Designing a minibinder against a bacterial RNA-binding protein

The target is an RNA-binding protein from the Bacteroidota/Chlorobiota group: MIHYIIDGNNLIGKITSLNSLPDKQMARHKLSLMLERYFQKKKVKVSLHFDGFENEPIKVSGIKIHYSQNRSADEVIKKEIETINNRNSVYVISSDIEIISFAKVCGCKVLKSEEFYKLTINQNKQEEEKPSNFDTDEFKRLFGIE

The starting design is a minibinder of 93 residues: SSEAYAELAKRGPEALELRKKYIKALLFNYPNPSDLTIERWVEQVLKLKEKEPESFKKFRKKFFEYTGMELDEDATADDIRERFTVIRDIQNQ

The site has two parts. The binder's second helix and the following loop lie against a target surface that includes L21, P22, M26, K30 and M34, while its later helices gather around target F139, L142 and F143. The structures are models, and every effect on binding described here is computed rather than measured. Substitutions are always in the binder, and each variant is built on and compared with the running best, initially the starting design.

The first variant changes R to F at position 40, in the third helix, where the arginine has no stable contact. Predicted binding is essentially unchanged, so the starting design stays. The phenylalanine reaches target F134, but an added hydrophobic contact evidently need not bring a gain.

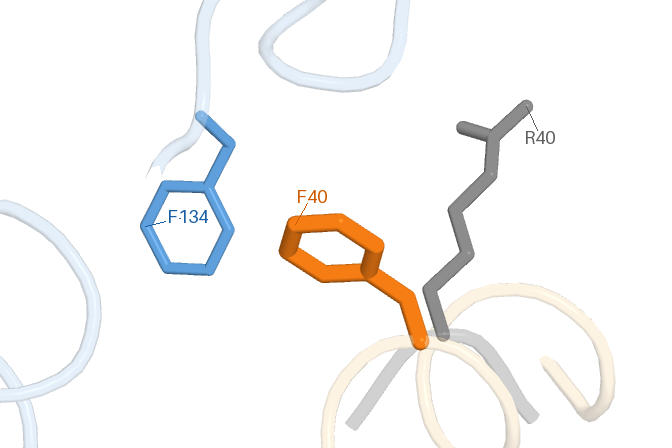
R to F at position 40 beside target F134, with the old side chain gray, the new one orange and the target blue. Throughout, dashed lines are the polar contacts of just the one model drawn; the text goes by what most predictions agree on, which may be fewer bonds.

Next come Q to H at position 44, S to Y at 55 and K to N at 62. Q44 hydrogen-bonds to target T136 and the F134 backbone, S55 grazes target K140 and I145, and K62 rests on target G144 and I145. The set is predicted to impair binding. Y55 packs more closely and N62 bonds to the target F143 backbone, but H44 lacks the backbone bond and binder K47 loses its bond to T136. Those polar losses may outweigh the gains.

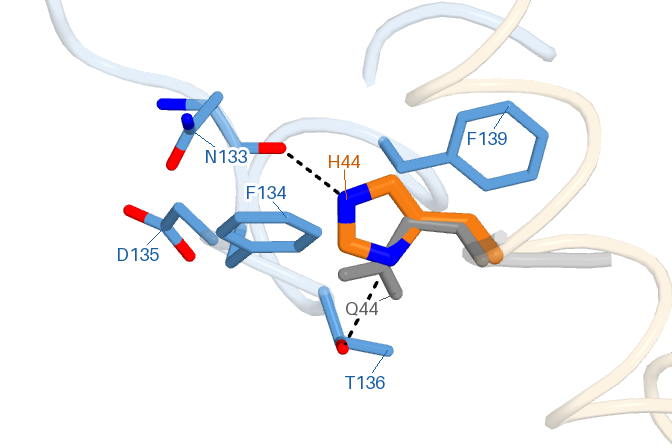
Q to H at position 44, with target F134, D135, T136 and F139.

L to K at position 26 alters a second-helix residue that touches target F143 and bonds through its backbone to target K30. This is predicted to impair binding severely, leaving no reliable docked arrangement. A charged amine is probably costly to bury against an aromatic patch.

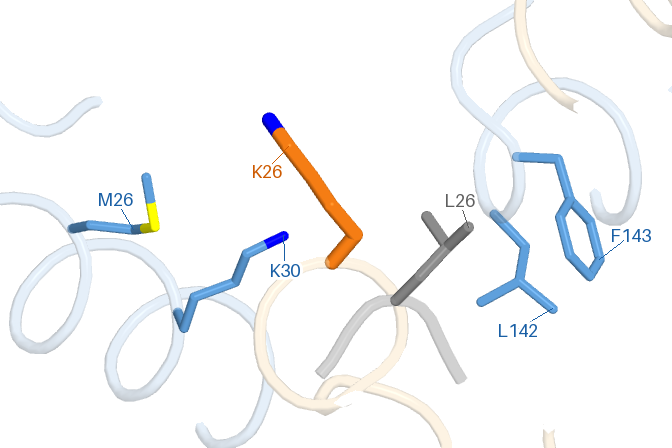
L to K at position 26, with target M26, K30, L142 and F143.

In the fourth helix, Y to H at position 66 replaces a ring lying on target M26. The substitution is predicted to improve binding greatly and gives the new running best. H66 hydrogen-bonds to target K30, while binder L27 gains target L142 and F143. The smaller, polar ring may both accept a bond from the lysine and let neighboring residues settle differently.

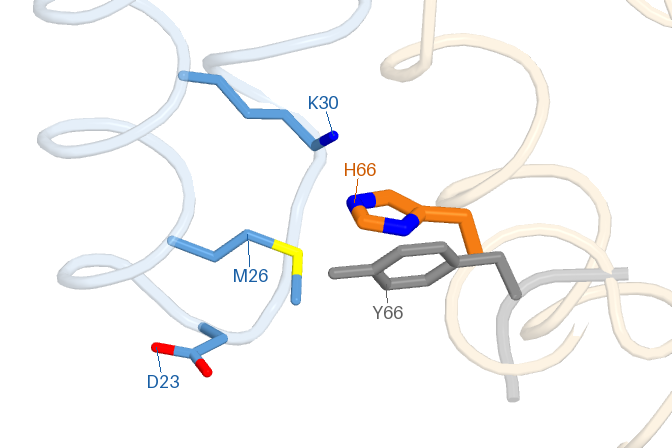
Y to H at position 66, with target D23, M26 and K30.

The next variant combines Y to L at position 22, F to Y at 28 and Q to Y at 44. Y22 covers target L21, P22 and M26; F28, in the loop, sits among target I15, L18, K30, M34 and Y117; and Q44 bonds to target T136. Together they are predicted to impair binding heavily, and no dependable complex emerges. A hydroxyl in the greasy pocket or the loss of glutamine's bonds could be responsible, but neither is tested alone.

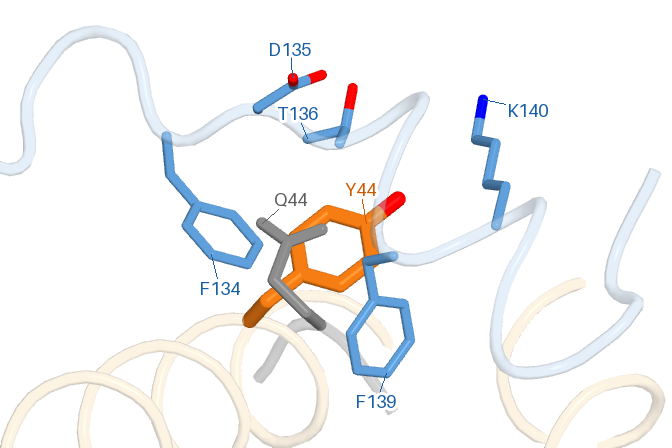
Q to Y at position 44, with target F134, T136, F139 and K140.

F to V at position 28 comes with Y to F at 30 and W to R at 41. F28 occupies its pocket, Y30 touches target N124 and L142, and W41 spans target F134, F139, L142 and F143. The variant is predicted to impair binding sharply. F30 still finds hydrophobic partners, but V28 reaches less of the pocket and R41 makes no lasting contact. Stripping nonpolar surface from both parts of the site is the likely cost.

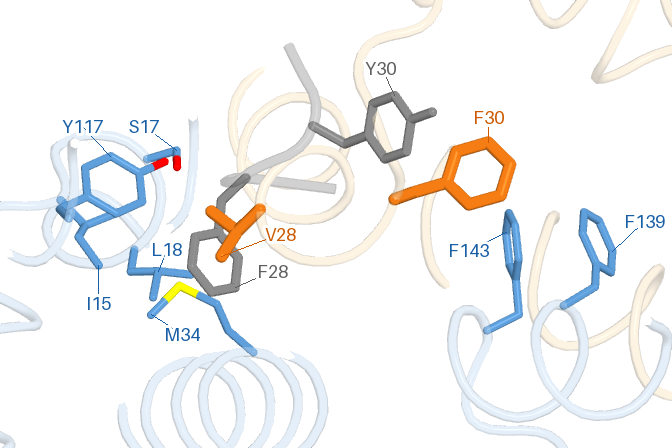
F to V at position 28 and Y to F at 30, with target L18, M34, Y117 and F143.

Another variant takes F to I at position 28, R to F at 40 and H to Y at 66. Beforehand, F28 fills the pocket, R40 lies on target P131 and F134, and H66 bonds to target K30. The combination is predicted to improve binding, and all three substitutions carry forward. The binder shifts, placing I28 on target K30, L33 and M34, F40 on target F134 and D135, and Y66 on target L21, M26 and K30. The set undoes an earlier gain at 66, so either the best ring there depends on how the binder sits or the other substitutions compensate.

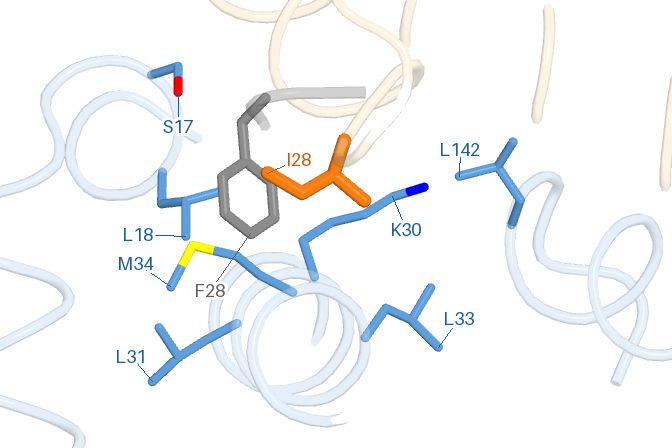
F to I at position 28, with target L18, K30, L33 and M34.

F to L at position 63 changes a fourth-helix residue with no persistent target contact. It is predicted to impair binding drastically, and the binder cannot be placed with confidence. Interface contacts do not explain this; the ring may support the binder's own core.

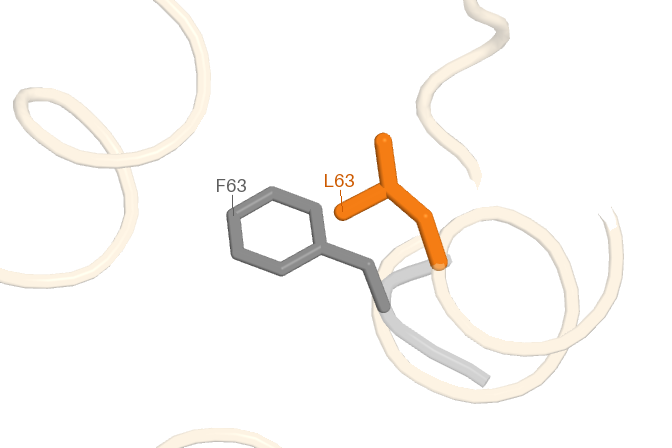
F to L at position 63, with no target residue near enough to draw.

A to E at position 6 and L to R at 36 are then combined with F to L at 63. Of the old residues only L36 touches the target, at F134. This too is predicted to impair binding strongly. None of the new side chains holds a contact, and binder I28 leaves target L33. Given its effect alone, L63 could account for the result.

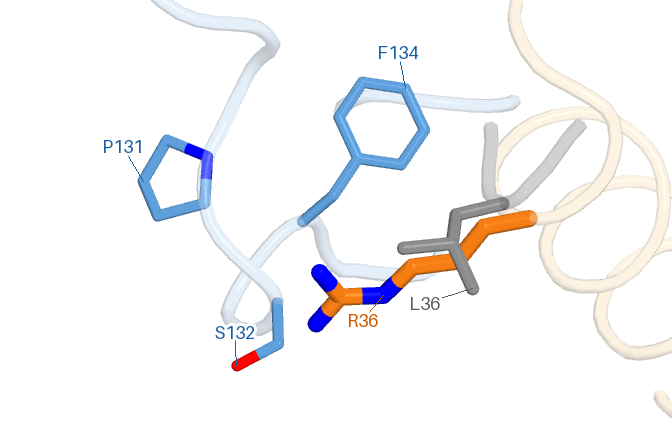
L to R at position 36, with target P131, S132 and F134.

P to R at position 33 is joined by F to N at 40 and V to F at 45. P33 brushes target E129, F40 lies on target F134 and D135, and V45 meets target F139. These are predicted to impair binding greatly. R33 forms a salt bridge with target E138, but the binder shifts and F45 hardly reaches F139. The larger ring may not fit where valine did.

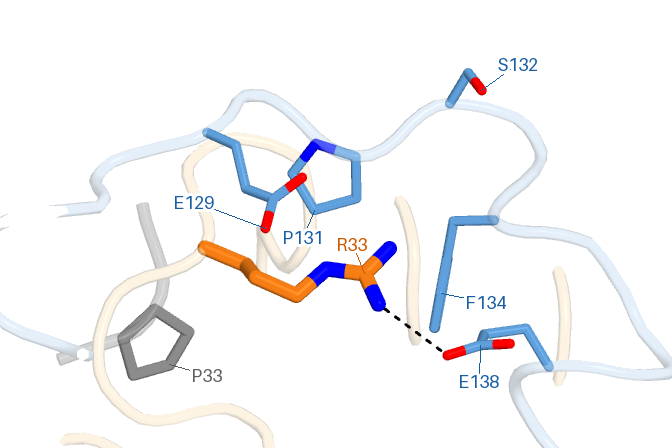
P to R at position 33, with target E129, P131 and E138.

The following variant has A to G at position 25, S to N at 34 and K to W at 62. A25 nestles against target S17 and L21, S34 bonds to target E129, and K62 touches target G144. The trio is predicted to impair binding severely, with no trustworthy placement. Glycine may loosen the helix, or tryptophan may crowd the target's tail.

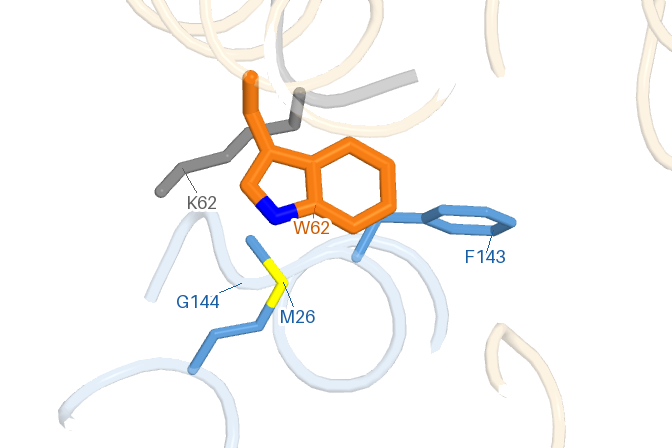
K to W at position 62, with target M26, F143 and G144.

Y to H at position 22, I to W at 28 and W to M at 41 come together. Y22 contacts target L21 and P22, I28 target K30, L33 and M34, and W41 target F139, L142 and F143. They are predicted to impair binding by a wide margin, and the modelled complex becomes uncertain. Tryptophan could overfill the pocket at 28, while methionine lacks the broad face of W41.

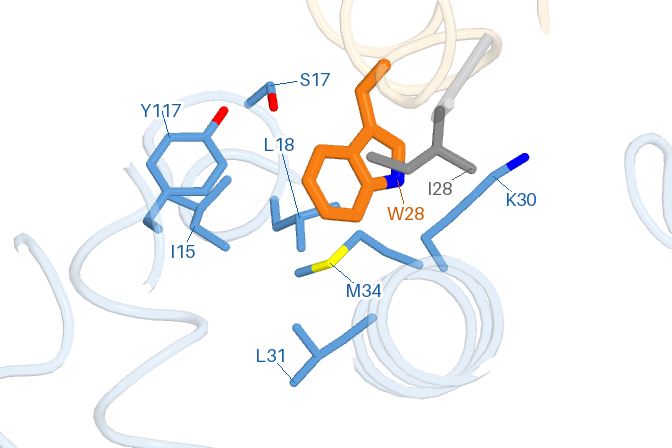
I to W at position 28, with target I15, L18, M34 and Y117.

Next are N to P at position 29, P to L at 33 and L to R at 36. N29 bonds to the target L33 backbone and touches target R37, P33 skims target E129, and L36 rests on target F134. This variant is predicted to improve binding and becomes the running best. P29 packs against target L33, M34 and L142, and binder I28 gains target I15, whereas the new residues at 33 and 36 make little or no contact. Proline may stiffen the loop while bridging both parts of the site, though its contribution is not isolated.

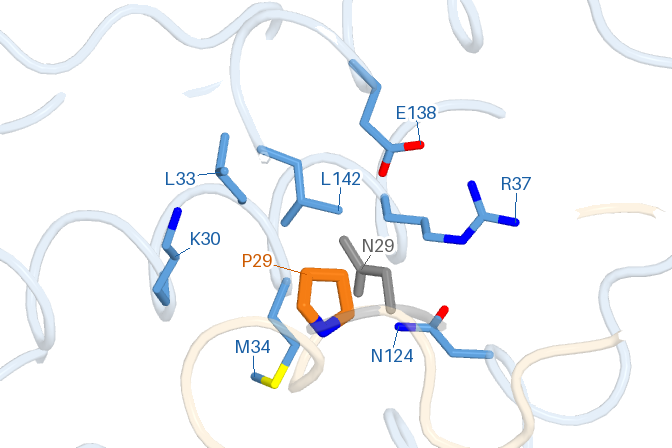
N to P at position 29, with target L33, M34, R37 and L142.

L to Y at position 26, I to V at 28 and F to R at 40 follow. L26 now lies on target L142 and F143, I28 among target I15, K30, M34 and Y117, and F40 on target P131 and D135. The changes are predicted to impair binding heavily. Y26 meets target M26 and K30 but gives up L142, as does binder P29; V28 misses I15 and Y117; and R40 bonds to target S132. The hydrophobic bridge appears to loosen.

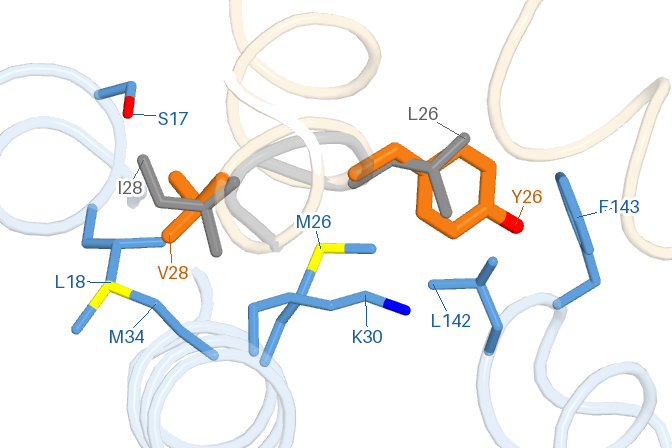
I to V at position 28 and L to Y at 26, with target L18, M26, K30, M34 and F143.

K to R at position 24 exchanges a second-helix residue that only grazes target S17. Predicted binding stays about level, and the running best is kept. Arginine makes the same glancing contact, as one might expect of a like-charged replacement at the rim.

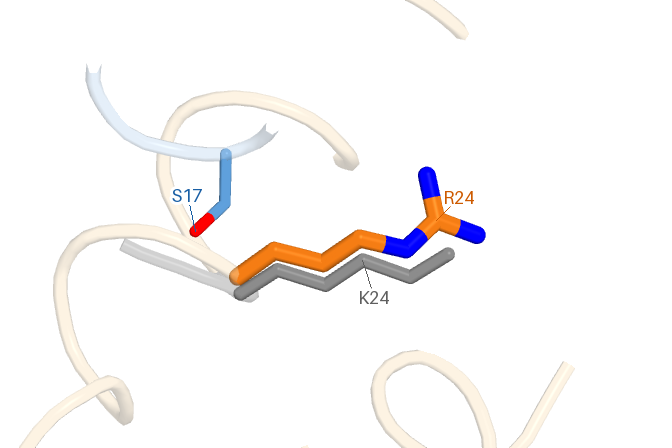
K to R at position 24, with target S17.

A to S at position 25 accompanies F to R at 40 and K to E at 58. A25 touches target L21, F40 target P131 and D135, and K58 target I145. The variant is predicted to impair binding sharply. S25 and E58 keep the same partners, R40 moves to target F134, and binder I28 loses target Y117. These modest changes do not readily explain so large an effect.

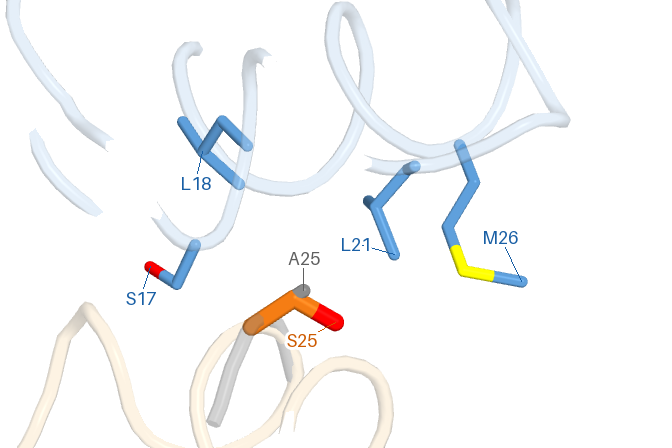
A to S at position 25, with target S17, L18, L21 and M26.

A to M at position 25 is tried with L to T at 26 and N to Q at 32. A25 sits against target L21, L26 against target L142 and F143, and N32 against target K125. The substitutions are predicted to impair binding severely, and no convincing complex forms in the model. Methionine may be too long for the space, and threonine offers less nonpolar surface and suits a helix less well than leucine.

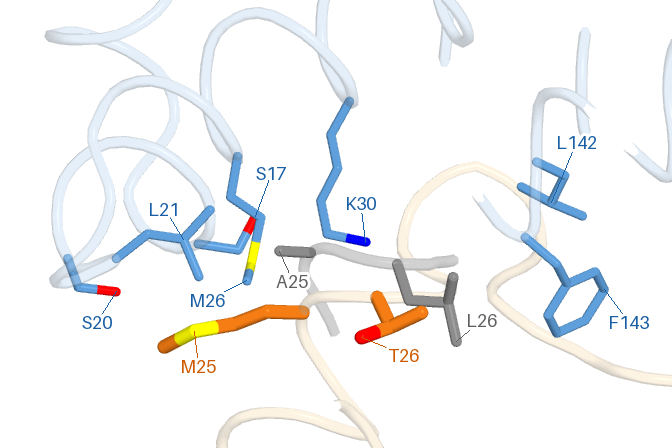
A to M at position 25 and L to T at 26, with target L21, M26, L142 and F143.

The best design overall is the variant that introduced P29: SSEAYAELAKRGPEALELRKKYIKALLIPYPNLSDRTIEFWVEQVLKLKEKEPESFKKFRKKFFEYTGMELDEDATADDIRERFTVIRDIQNQ

It differs from the start by carrying I28, P29, L33, R36 and F40, with position 66 back at tyrosine. Together these substitutions are predicted to improve binding greatly, and the interface is modelled with confidence.

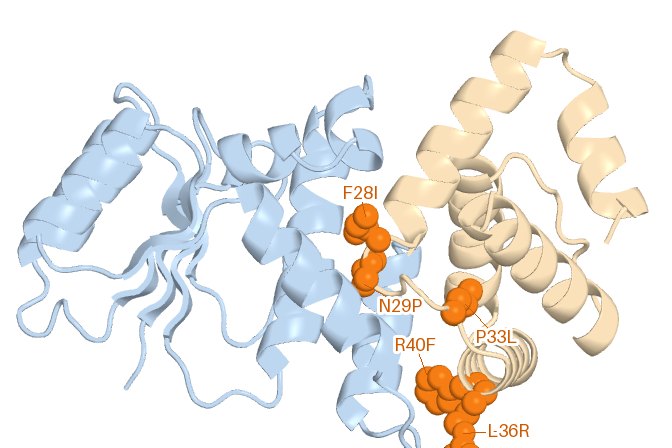
The final complex, with the target pale blue, the binder pale orange and side chains that differ from the start as orange spheres.

The predictions favor a continuous hydrophobic surface across both parts of the site. Binder L26, W41, V45 and F59 cover target F139, L142 and F143, while isoleucine at 28 and proline at 29 fit around target M34. Tyrosine at 22 and a small alanine at 25 suit target L21. Polar aromatic rings serve beside the target's charges, with binder Y30 bonding to R37 and E138, and tyrosine or histidine at 66 bonding to K30. Phenylalanine at 63 is worth keeping even when it shows little contact. The clearest things to avoid are lysine at 26 and leucine at 63. On the weaker evidence of combined substitutions, the predictions also disfavor valine, tyrosine or tryptophan at 28, extra bulk at 45, and replacing binder Y22, A25 or W41.